One arginine gave this site its character: it sat on a helix near the start of the target's chain, with an aspartate immediately before it, so that opposite charges lay side by side. The target was 3-deoxy-D-manno-octulosonate 8-phosphate phosphatase (KdsC), from Gammaproteobacteria, an enzyme of the pathway that makes the lipopolysaccharide sugar Kdo. The binder was a nanobody. Nothing was tested at the bench: the structures and the outcomes alike were computed by a structure prediction model.

Target sequence: MRPPVSLRDRAAGIRLLALDADGVLTDGRIFIADASRSEWTTGFSVRDGYGIRAAMRVGIEVAVISGRDSYGLRLRLSELGIRHFSLRCRDKQAALSSLLGELALRPDQAAFVGDDVVDLPAMRLAGLAVAVADAHTEVRDEADWVTSLPGGHGAVREVCDFMLAAQS
Starting nanobody sequence: EVQLQASGGGLVQPGGSLRLSCAASGITLSKYGLSWYRQAPGKQREVVATIIKRGITDYQDSVEGRFTISRDMAKNTVYLQMNSLKPEDTAVYFCNAYRNYGKLTEYWGQGTQVTVSS

The predicted pose of the binder on its target:
Amino acid sequence: MRPPVSLRDRAAGIRLLALDADGVLTDGRIFIADASRSEWTTGFSVRDGYGIRAAMRVGIEVAVISGRDSYGLRLRLSELGIRHFSLRCRDKQAALSSLLGELALRPDQAAFVGDDVVDLPAMRLAGLAVAVADAHTEVRDEADWVTSLPGGHGAVREVCDFMLAAQS
Amino acid sequence: EVQLQASGGGLVQPGGSLRLSCAASGITLSKYGLSWYRQAPGKQREVVATIIKRGITDYQDSVEGRFTISRDMAKNTVYLQMNSLKPEDTAVYFCNAYRNYGKLTEYWGQGTQVTVSS
Repeated sequence: MRPPVSLRDRAAGIRLLALDADGVLTDGRIFIADASRSEWTTGFSVRDGYGIRAAMRVGIEVAVISGRDSYGLRLRLSELGIRHFSLRCRDKQAALSSLLGELALRPDQAAFVGDDVVDLPAMRLAGLAVAVADAHTEVRDEADWVTSLPGGHGAVREVCDFMLAAQS
Repeated sequence: EVQLQASGGGLVQPGGSLRLSCAASGITLSKYGLSWYRQAPGKQREVVATIIKRGITDYQDSVEGRFTISRDMAKNTVYLQMNSLKPEDTAVYFCNAYRNYGKLTEYWGQGTQVTVSS
């Protein structure tokens, strides 16, 4: 699935790719194996990792803004070299706004990829609002673009590929 | 049935202004991104201006500052105000409505001719 050509100019100006974690980097499932453990297992897409690394290599800042904090997520962020993150976040719009100020970027230079209604305020702030294929109906309805692949299964890679194509 | 009906073209002198209109039926424009394209003789169709669903606008470099895309949801119509027209703006202009909701859907209007000549 290709986004329309008319979105290429919007994507070409993106300097910050902000991502929700659950339901975007992951498929939103949590595997609970043992009540004595303090941490639950989630899965990440290696295709998304490749896309994120490619975006960072050309100078696009990548950030993760998540309502959860887990060892697995922190390990994944470290493995990918992602230096901008807000975990246990209650207000994703405020987190995005603060990061934009820190980076000296305007909202029209940010993309936000979300999957659920709590993402909508941050998506509305961003210059490019993207919903993953399996996002909540309200989120898909408000997005500028809905990916063809679901969260945790290549949706983020799809966004990275489009931005890289639009900026090359 | 979806129809986009573009109008407002014509012959104008350099430096003049025109306002193109594109009225939609069969869809509600608030659910769509909207664009104006143009095609000069012998050239490929190119995007000139876009207003995405959320109201953010983008312009081709050669028209930025001179052209303004806008929409009127009550009239279900998208506009292109073209000021400071140049001979290079001569083309057939087309309106486009798109929605990408897991699948790309596009509708095209018929063209309206804009001719800028001294």

Residues were numbered sequentially along each chain, not by an antibody scheme. The arginine was the target's Arg10, and its neighbor was Asp9. In the starting design, the binder's second loop (CDR2) lay over this helix, where Ile56 packed against Arg10 and Asp58 formed a salt bridge with it. Arg54, in the same loop, reached a second acidic patch around the target's Asp144. The third loop (CDR3) ran from Pro4 to Arg140, Trp145 and Val146 of the target. This was the first lead, and each design below was compared with the lead of its moment.

When introduced together into this binder, Arg54Tyr and Tyr101Phe were predicted to impair binding to the target severely, and the lead was kept. Arg54 in CDR2 had formed a salt bridge with the target's Asp144, and its side chain had hydrogen-bonded to the backbone of Met123, Arg124, Ala126 and Gly127. Tyr101 in CDR3 had hydrogen-bonded to Arg140 and Asp141. The model could not place the variant reliably, so no new contacts could be read. Tyrosine carries no positive charge to offer Asp144, which probably mattered, though the two replacements were not separated.

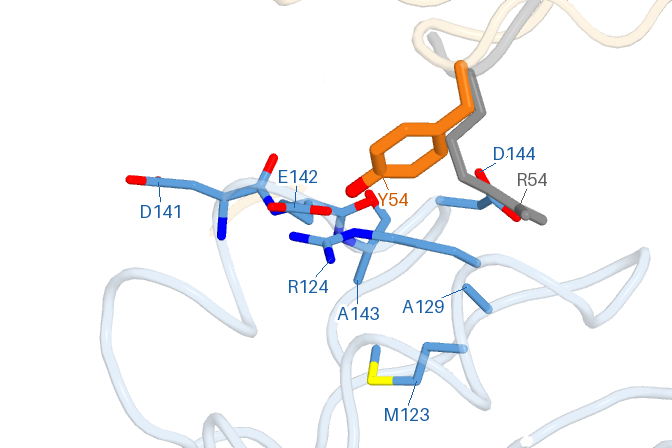
Close-up of Arg54Tyr laid onto the earlier design's pose, with the old side chain gray, the new one orange and target residues including Met123, Arg124 and Asp144 blue. In every panel, a dashed line is a polar contact in that particular model; only those that persist from model to model count as bonds in the text.

For the variant with Lys53Thr and Asp58Asn, both in CDR2, predicted affinity for the target fell far below that of the current lead, which stayed in place. The side chain of Lys53 had hydrogen-bonded to the backbone of the target's Asp141 and Ala143 and had lain against Glu142, while Asp58 had paired with Arg10. The pose of the variant was too uncertain to show what replaced these contacts. Both replacements removed a charge that had faced an opposite one, a likely but unproven cause.

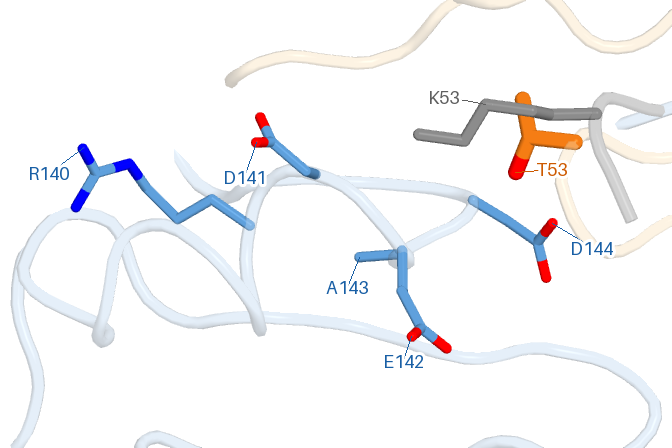
Close-up of Lys53Thr, with the target's Asp141, Glu142 and Ala143 among the residues drawn.

What Lys103Pro and Leu104Phe, neighbors in CDR3, did to predicted binding was weaken it, by a large margin, and neither was carried forward. Lys103 had rested against the target's Met1 and Leu104 against Pro4. No trustworthy position was obtained for the new pair. Proline is rigid and phenylalanine is bulkier than leucine, so the loop may have lost its shape, but the design could not say which replacement was responsible.

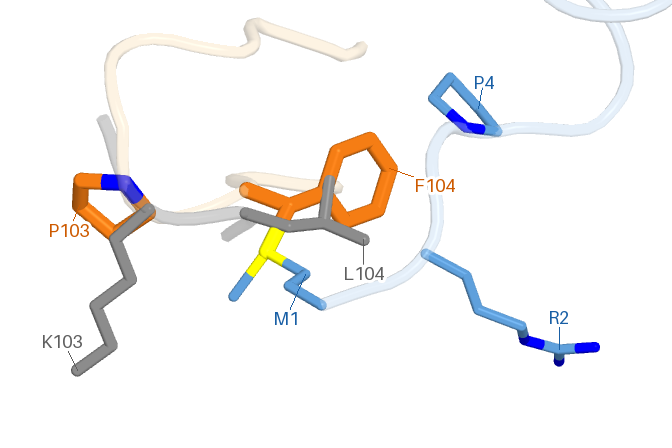
Close-up of Leu104Phe and Lys103Pro, with the target's Met1, Arg2 and Pro4.

Following Ile56Phe in CDR2 and Tyr98Glu in CDR3, the modelled complex showed improved binding, and this design became the current lead. Ile56 had touched only Arg10 of the target; Phe56 covered both Arg10 and Gly127. Tyr98 had packed against Pro4; Glu98 kept that contact and added side-chain hydrogen bonds to Ser6 and to the backbone of Val5 and Ser6. The binder's Ile52 also gained packing against Leu7 and Arg10. A larger aromatic surface and a new hydrogen-bonding group both plausibly helped, but the pair shared the credit.

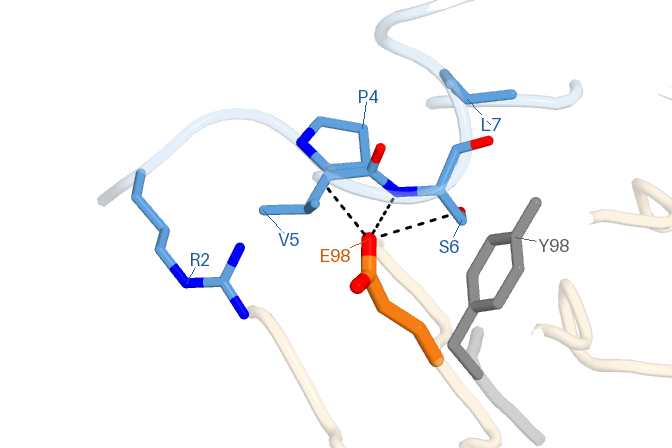
Close-up of Tyr98Glu, with the target's Pro4, Val5 and Ser6 among the residues drawn.

When introduced into the new lead, Asp58Glu was predicted to impair binding to the target, plainly though not drastically, and Asp58 was retained. Asp58 had packed on the target's Asp9 and Arg10 and formed a salt bridge with Arg10. Glu58 kept the salt bridge, but its acid now came close to that of Asp9, and Ile52 lost its packing on Arg10. Repulsion between like charges was the likeliest reason.

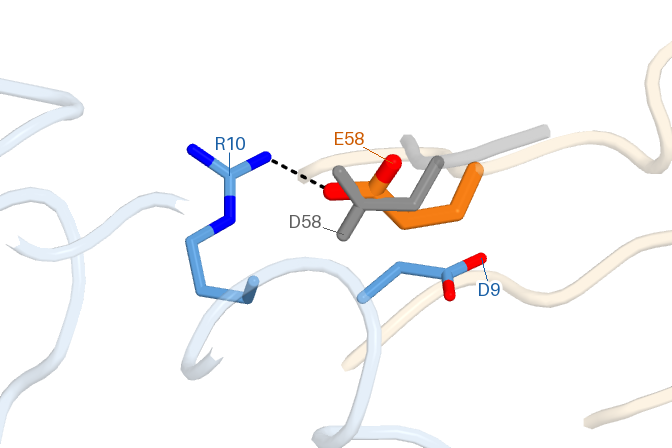
Close-up of Asp58Glu, with the target's Asp9 and Arg10.

For the variant with Tyr101Gly and Glu106Asp, both in CDR3, predicted affinity relative to the current lead fell steeply, and the lead did not change. Tyr101 had packed on the target's Arg140 and Val146 and hydrogen-bonded to Asp141; Glu106 had formed a salt bridge with Arg2. The variant settled into no dependable pose. Glycine has no side chain with which to replace the tyrosine's contacts, a probable contributor, while the share due to the shorter acid at position 106 remained unknown.

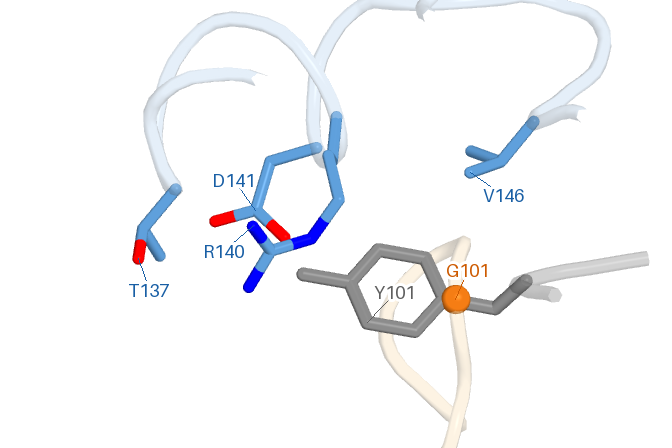
Close-up of Tyr101Gly, with the target's Arg140, Asp141 and Val146 among the residues drawn.

What Asn100Asp did to predicted binding was weaken it greatly, so Asn100 stayed. In the lead, this CDR3 residue had packed against the target's Pro4 and Trp145, and its backbone had hydrogen-bonded to the backbone of Val146. The model gave no firm placement for the aspartate. The replacement was similar in size but added a negative charge, which was probably unwelcome beside such largely nonpolar neighbors.

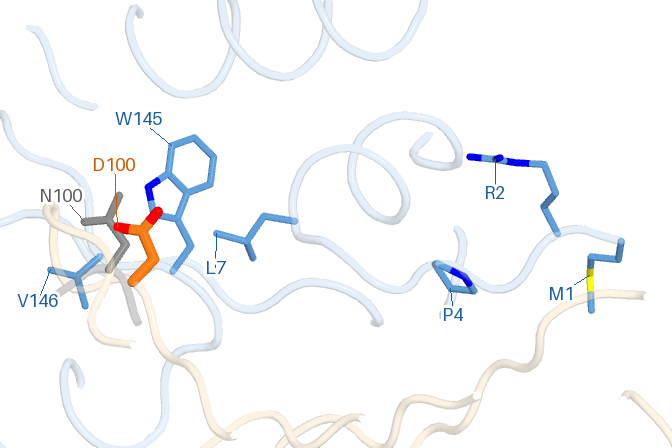
Close-up of Asn100Asp, with the target's Pro4, Trp145 and Val146 among the residues drawn.

Following Phe56Leu, the modelled complex showed impaired binding, a plain loss, and Phe56 was kept. Phe56 had covered the target's Arg10 and Gly127, whereas Leu56 held on to Arg10 alone. Nearby, Arg54 lost its packing on Asp144 and Asp58 its packing on Asp9, although Tyr101 gained a hydrogen bond to Arg140. The likely reason was that leucine lacks the flat aromatic ring that had suited the arginine.

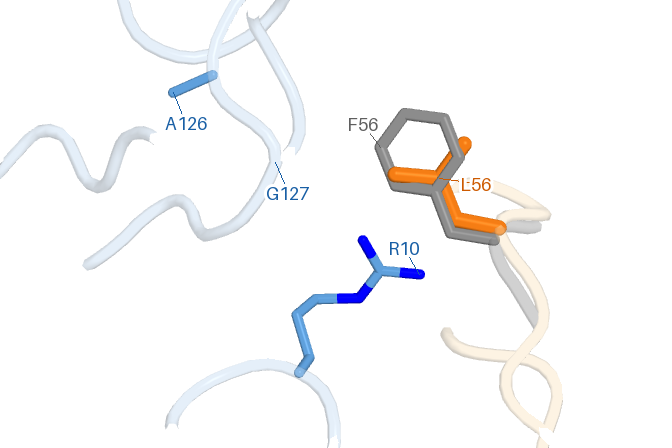
Close-up of Phe56Leu, with the target's Arg10, Ala126 and Gly127.

When introduced together into this binder, Ile52Ser and Asp58Ser were predicted to improve binding to the target, and the design became the current lead. Ile52 had packed on Leu7 and Arg10 of the target; Ser52 made only light contact with Ser6 and Leu7. Asp58 gave up its salt bridge with Arg10, but Ser58 hydrogen-bonded to Asp9. Glu98 lost its hydrogen bonds to Ser6. Removing an acid from beside Asp9 may have outweighed these losses, though the pair was never split.

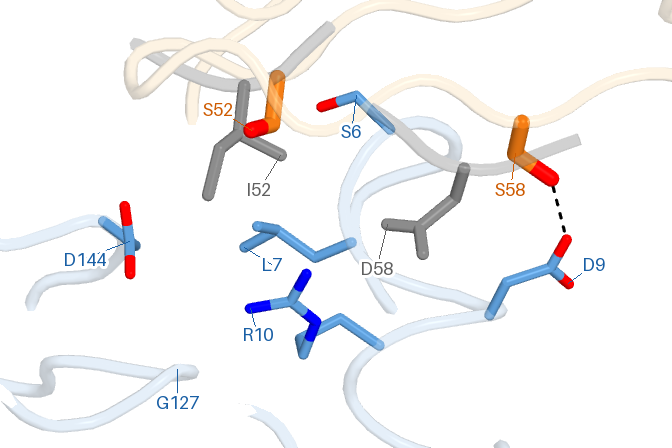
Close-up of Ile52Ser and Asp58Ser, with the target's Ser6, Leu7, Asp9 and Arg10 among the residues drawn.

For the variant with Ser52Leu and Phe56Met, both in CDR2, predicted affinity relative to the current lead fell a long way, and neither replacement was kept. Leu52 did pack on the target's Leu7, and Met56 touched Arg10 and Gly127, where Phe56 had covered Asp9 and Arg10. Yet Ser58 lost its contacts with Asp9, and Glu98 its salt bridge with Arg2. Loss of the aromatic ring was one plausible cause; the effect of Leu52 could not be separated from it.

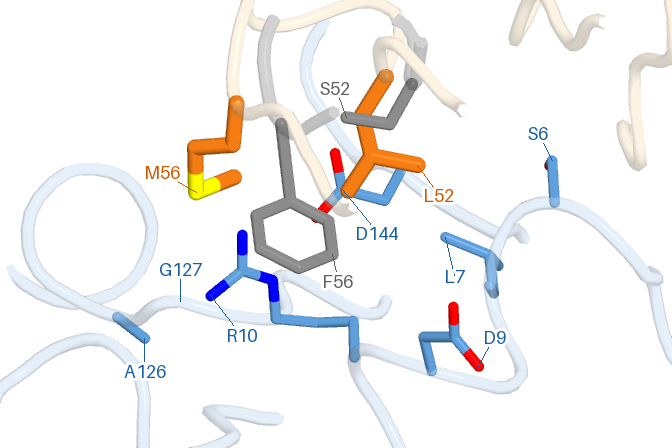
Close-up of Phe56Met and Ser52Leu, with the target's Leu7, Asp9, Arg10 and Gly127 among the residues drawn.

What Phe56Ile did to predicted binding was weaken it, again by a large margin, so the phenylalanine remained. Phe56 had packed on the target's Asp9 and Arg10; Ile56 kept only a faint touch on Arg10. Isoleucine is smaller and has no aromatic face, which probably left the arginine poorly covered.

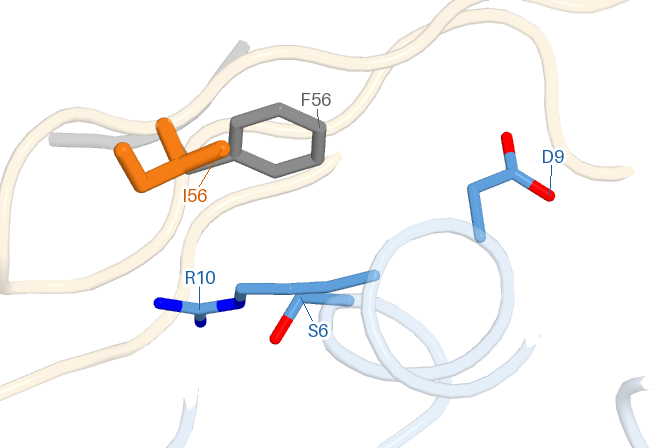
Close-up of Phe56Ile, with the target's Ser6, Asp9 and Arg10.

Following Lys103Ile in CDR3, the modelled complex showed severely impaired binding, and Lys103 was retained. The lysine had made only slight contact with the target's Met1, and the isoleucine held no lasting contact with the target at all. So small a change at the interface did not explain so large a predicted loss.

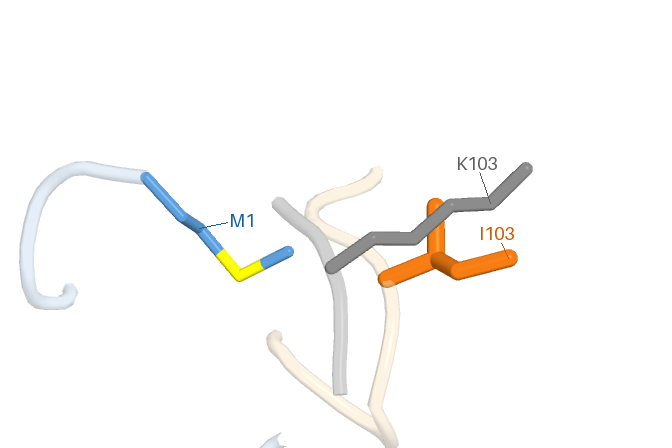
Close-up of Lys103Ile, with the target's Met1.

When introduced into this binder, Glu98Phe was predicted to impair binding to the target severely, and the lead kept its glutamate. Glu98 in CDR3 had formed a salt bridge with the target's Arg2, packed on Pro4 and Val5, and hydrogen-bonded through its side chain to the backbone of Val5. The phenylalanine could not be placed with any assurance. It has neither the charge to pair with Arg2 nor a polar group for the backbone, the probable reason for the loss.

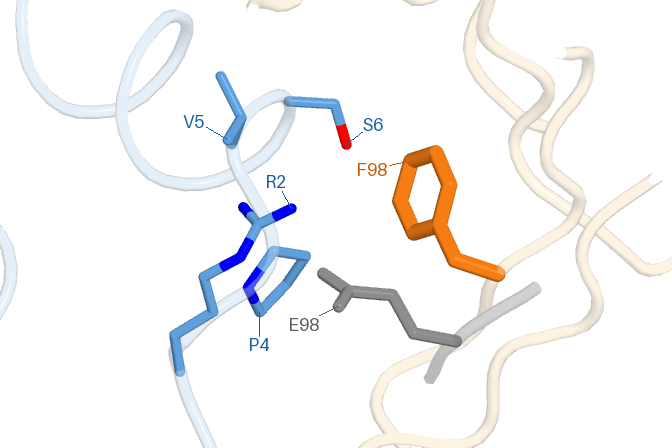
Close-up of Glu98Phe, with the target's Arg2, Pro4, Val5 and Ser6.

For the variant with Arg54Asn in CDR2 and Gly102Gln in CDR3, predicted affinity relative to the current lead dropped sharply, and both original residues stayed. Arg54 had held Asp144 by a salt bridge and the backbone of Met123, Arg124, Ala126 and Gly127 by side-chain hydrogen bonds. Gly102 had made a backbone-to-backbone hydrogen bond with Val146. The variant's pose was left unresolved. Asparagine is shorter than arginine and uncharged, which probably hurt, but Gly102Gln may have contributed.

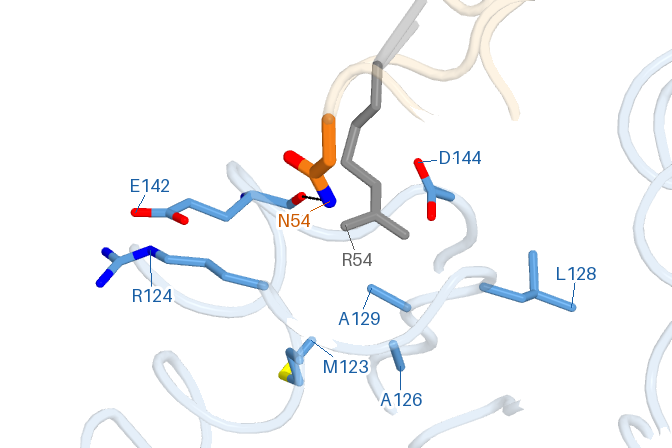
Close-up of Arg54Asn, with the target's Met123, Arg124, Ala126 and Asp144 among the residues drawn.

What Phe56Asp did to predicted binding was weaken it substantially, and Phe56 was kept. The aspartate formed a salt bridge with the target's Arg10 and still packed on it, and Tyr101 gained side-chain hydrogen bonds to the backbone of Arg140 and Asp141. Contact with Asp9, however, was gone. The new charge pairing apparently did not make up for the lost aromatic surface.

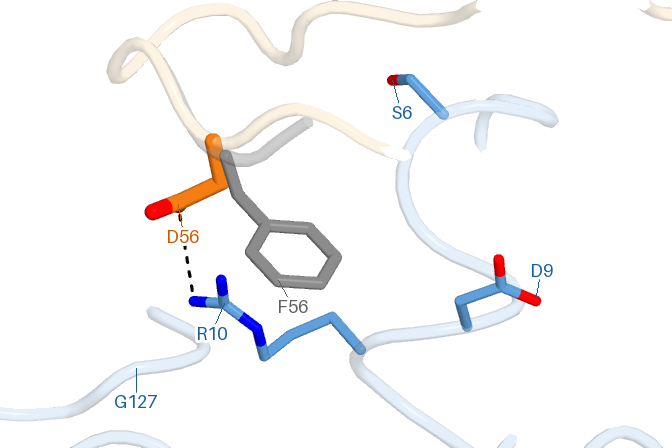
Close-up of Phe56Asp, with the target's Ser6, Asp9, Arg10 and Gly127.

Following Ser52Tyr in CDR2, the modelled complex showed markedly impaired binding, and the serine stayed. Ser52 had only grazed the target's Ser6 and Leu7. No credible pose emerged for the tyrosine. Its much greater bulk may not have fitted where a small residue had sat close to the helix.

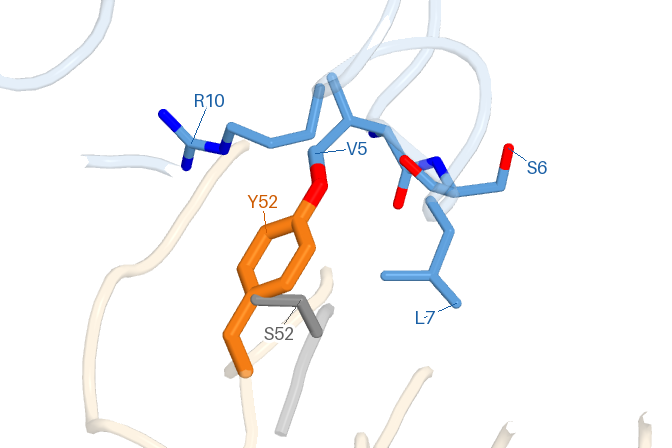
Close-up of Ser52Tyr, with the target's Val5, Ser6, Leu7 and Arg10.

When introduced together into this binder, Ser52Gly and Phe56Leu were predicted to impair binding to the target badly, and the lead was unchanged. Gly52 brushed Arg10 of the target instead of Ser6 and Leu7. Leu56 kept its packing on Arg10 but lost that on Asp9, while Glu98 gained a side-chain hydrogen bond to the backbone of Ser6. The missing aromatic ring was again a reasonable suspect, with the part played by Gly52 unresolved.

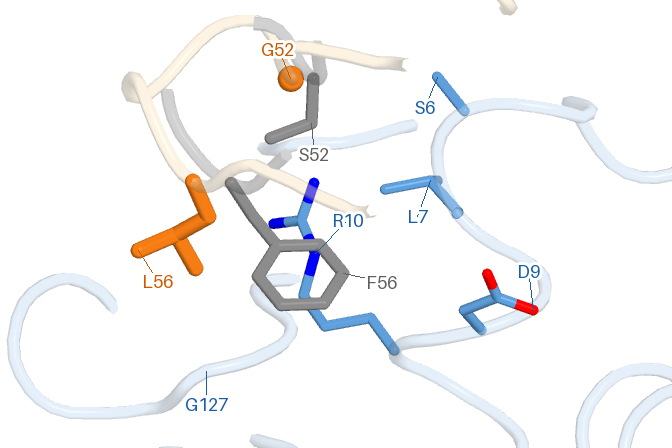
Close-up of Phe56Leu and Ser52Gly, with the target's Ser6, Leu7, Asp9 and Arg10 among the residues drawn.

For the Asn100Val variant, predicted affinity for the target relative to the current lead rose, and the valine was carried forward. Asn100 in CDR3 had packed on the target's Pro4 and Trp145; Val100 kept both and added Met1. The backbone hydrogen bond to Val146 survived, and Glu98 gained one from its side chain to the backbone of Ser6. A nonpolar side chain probably suited these nonpolar neighbors better than a polar one.

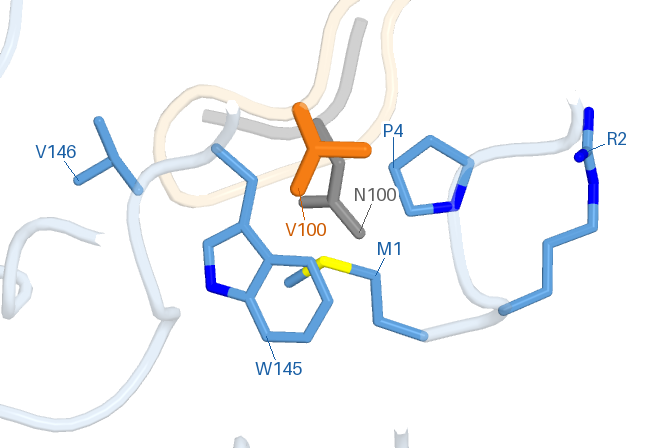
Close-up of Asn100Val, with the target's Met1, Pro4, Trp145 and Val146 among the residues drawn.

That design was the overall best. It carried Ile52Ser, Ile56Phe, Asp58Ser, Tyr98Glu and Asn100Val, its predicted binding was far better than that of the starting nanobody, and the model placed its interface with confidence.

Sequence of the best design: EVQLQASGGGLVQPGGSLRLSCAASGITLSKYGLSWYRQAPGKQREVVATISKRGFTSYQDSVEGRFTISRDMAKNTVYLQMNSLKPEDTAVYFCNAERVYGKLTEYWGQGTQVTVSS

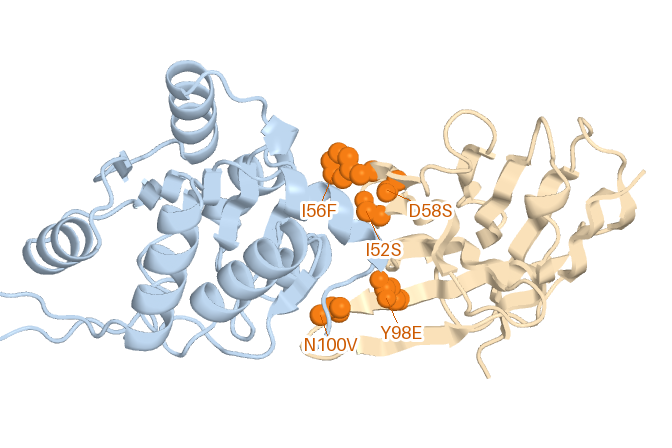
The whole complex, with the target pale blue, the binder pale orange and the side chains that differ from the start shown as orange spheres.

Taken together, the predictions favored a binder that matched each part of this target with a different chemistry. Over Arg10, position 56 wanted an aromatic side chain: leucine, isoleucine and aspartate each did worse alone, and methionine did worse alongside another replacement. Beside Asp9, position 58 was best kept free of a longer acid, and serine served well there, though it arrived together with Ser52. Position 52 seemed to want something small, since tyrosine failed by itself; leucine and glycine failed only in company with changes at position 56.

Near the target's first residues, position 98 favored glutamate, which could pair with Arg2 and hydrogen-bond to the backbone of Val5 and Ser6; phenylalanine there was costly. Position 100, facing Met1, Pro4 and Trp145, favored a nonpolar valine over asparagine and tolerated aspartate badly.

Other positions were best left alone, with varying certainty. Arg54 appeared to be an anchor at Asp144 and the neighboring backbone, and both replacements tried there failed, though each had a partner. Lys53, Tyr101, Gly102, Leu104 and Glu106 were likewise changed only in failing pairs, so their individual worth was inferred from their contacts. Lys103 was better kept than turned into isoleucine, for reasons the contacts did not reveal. The predictions thus advised against removing the positive charge that faced Asp144, placing extra acid near Asp9, or giving up the aromatic cover over Arg10.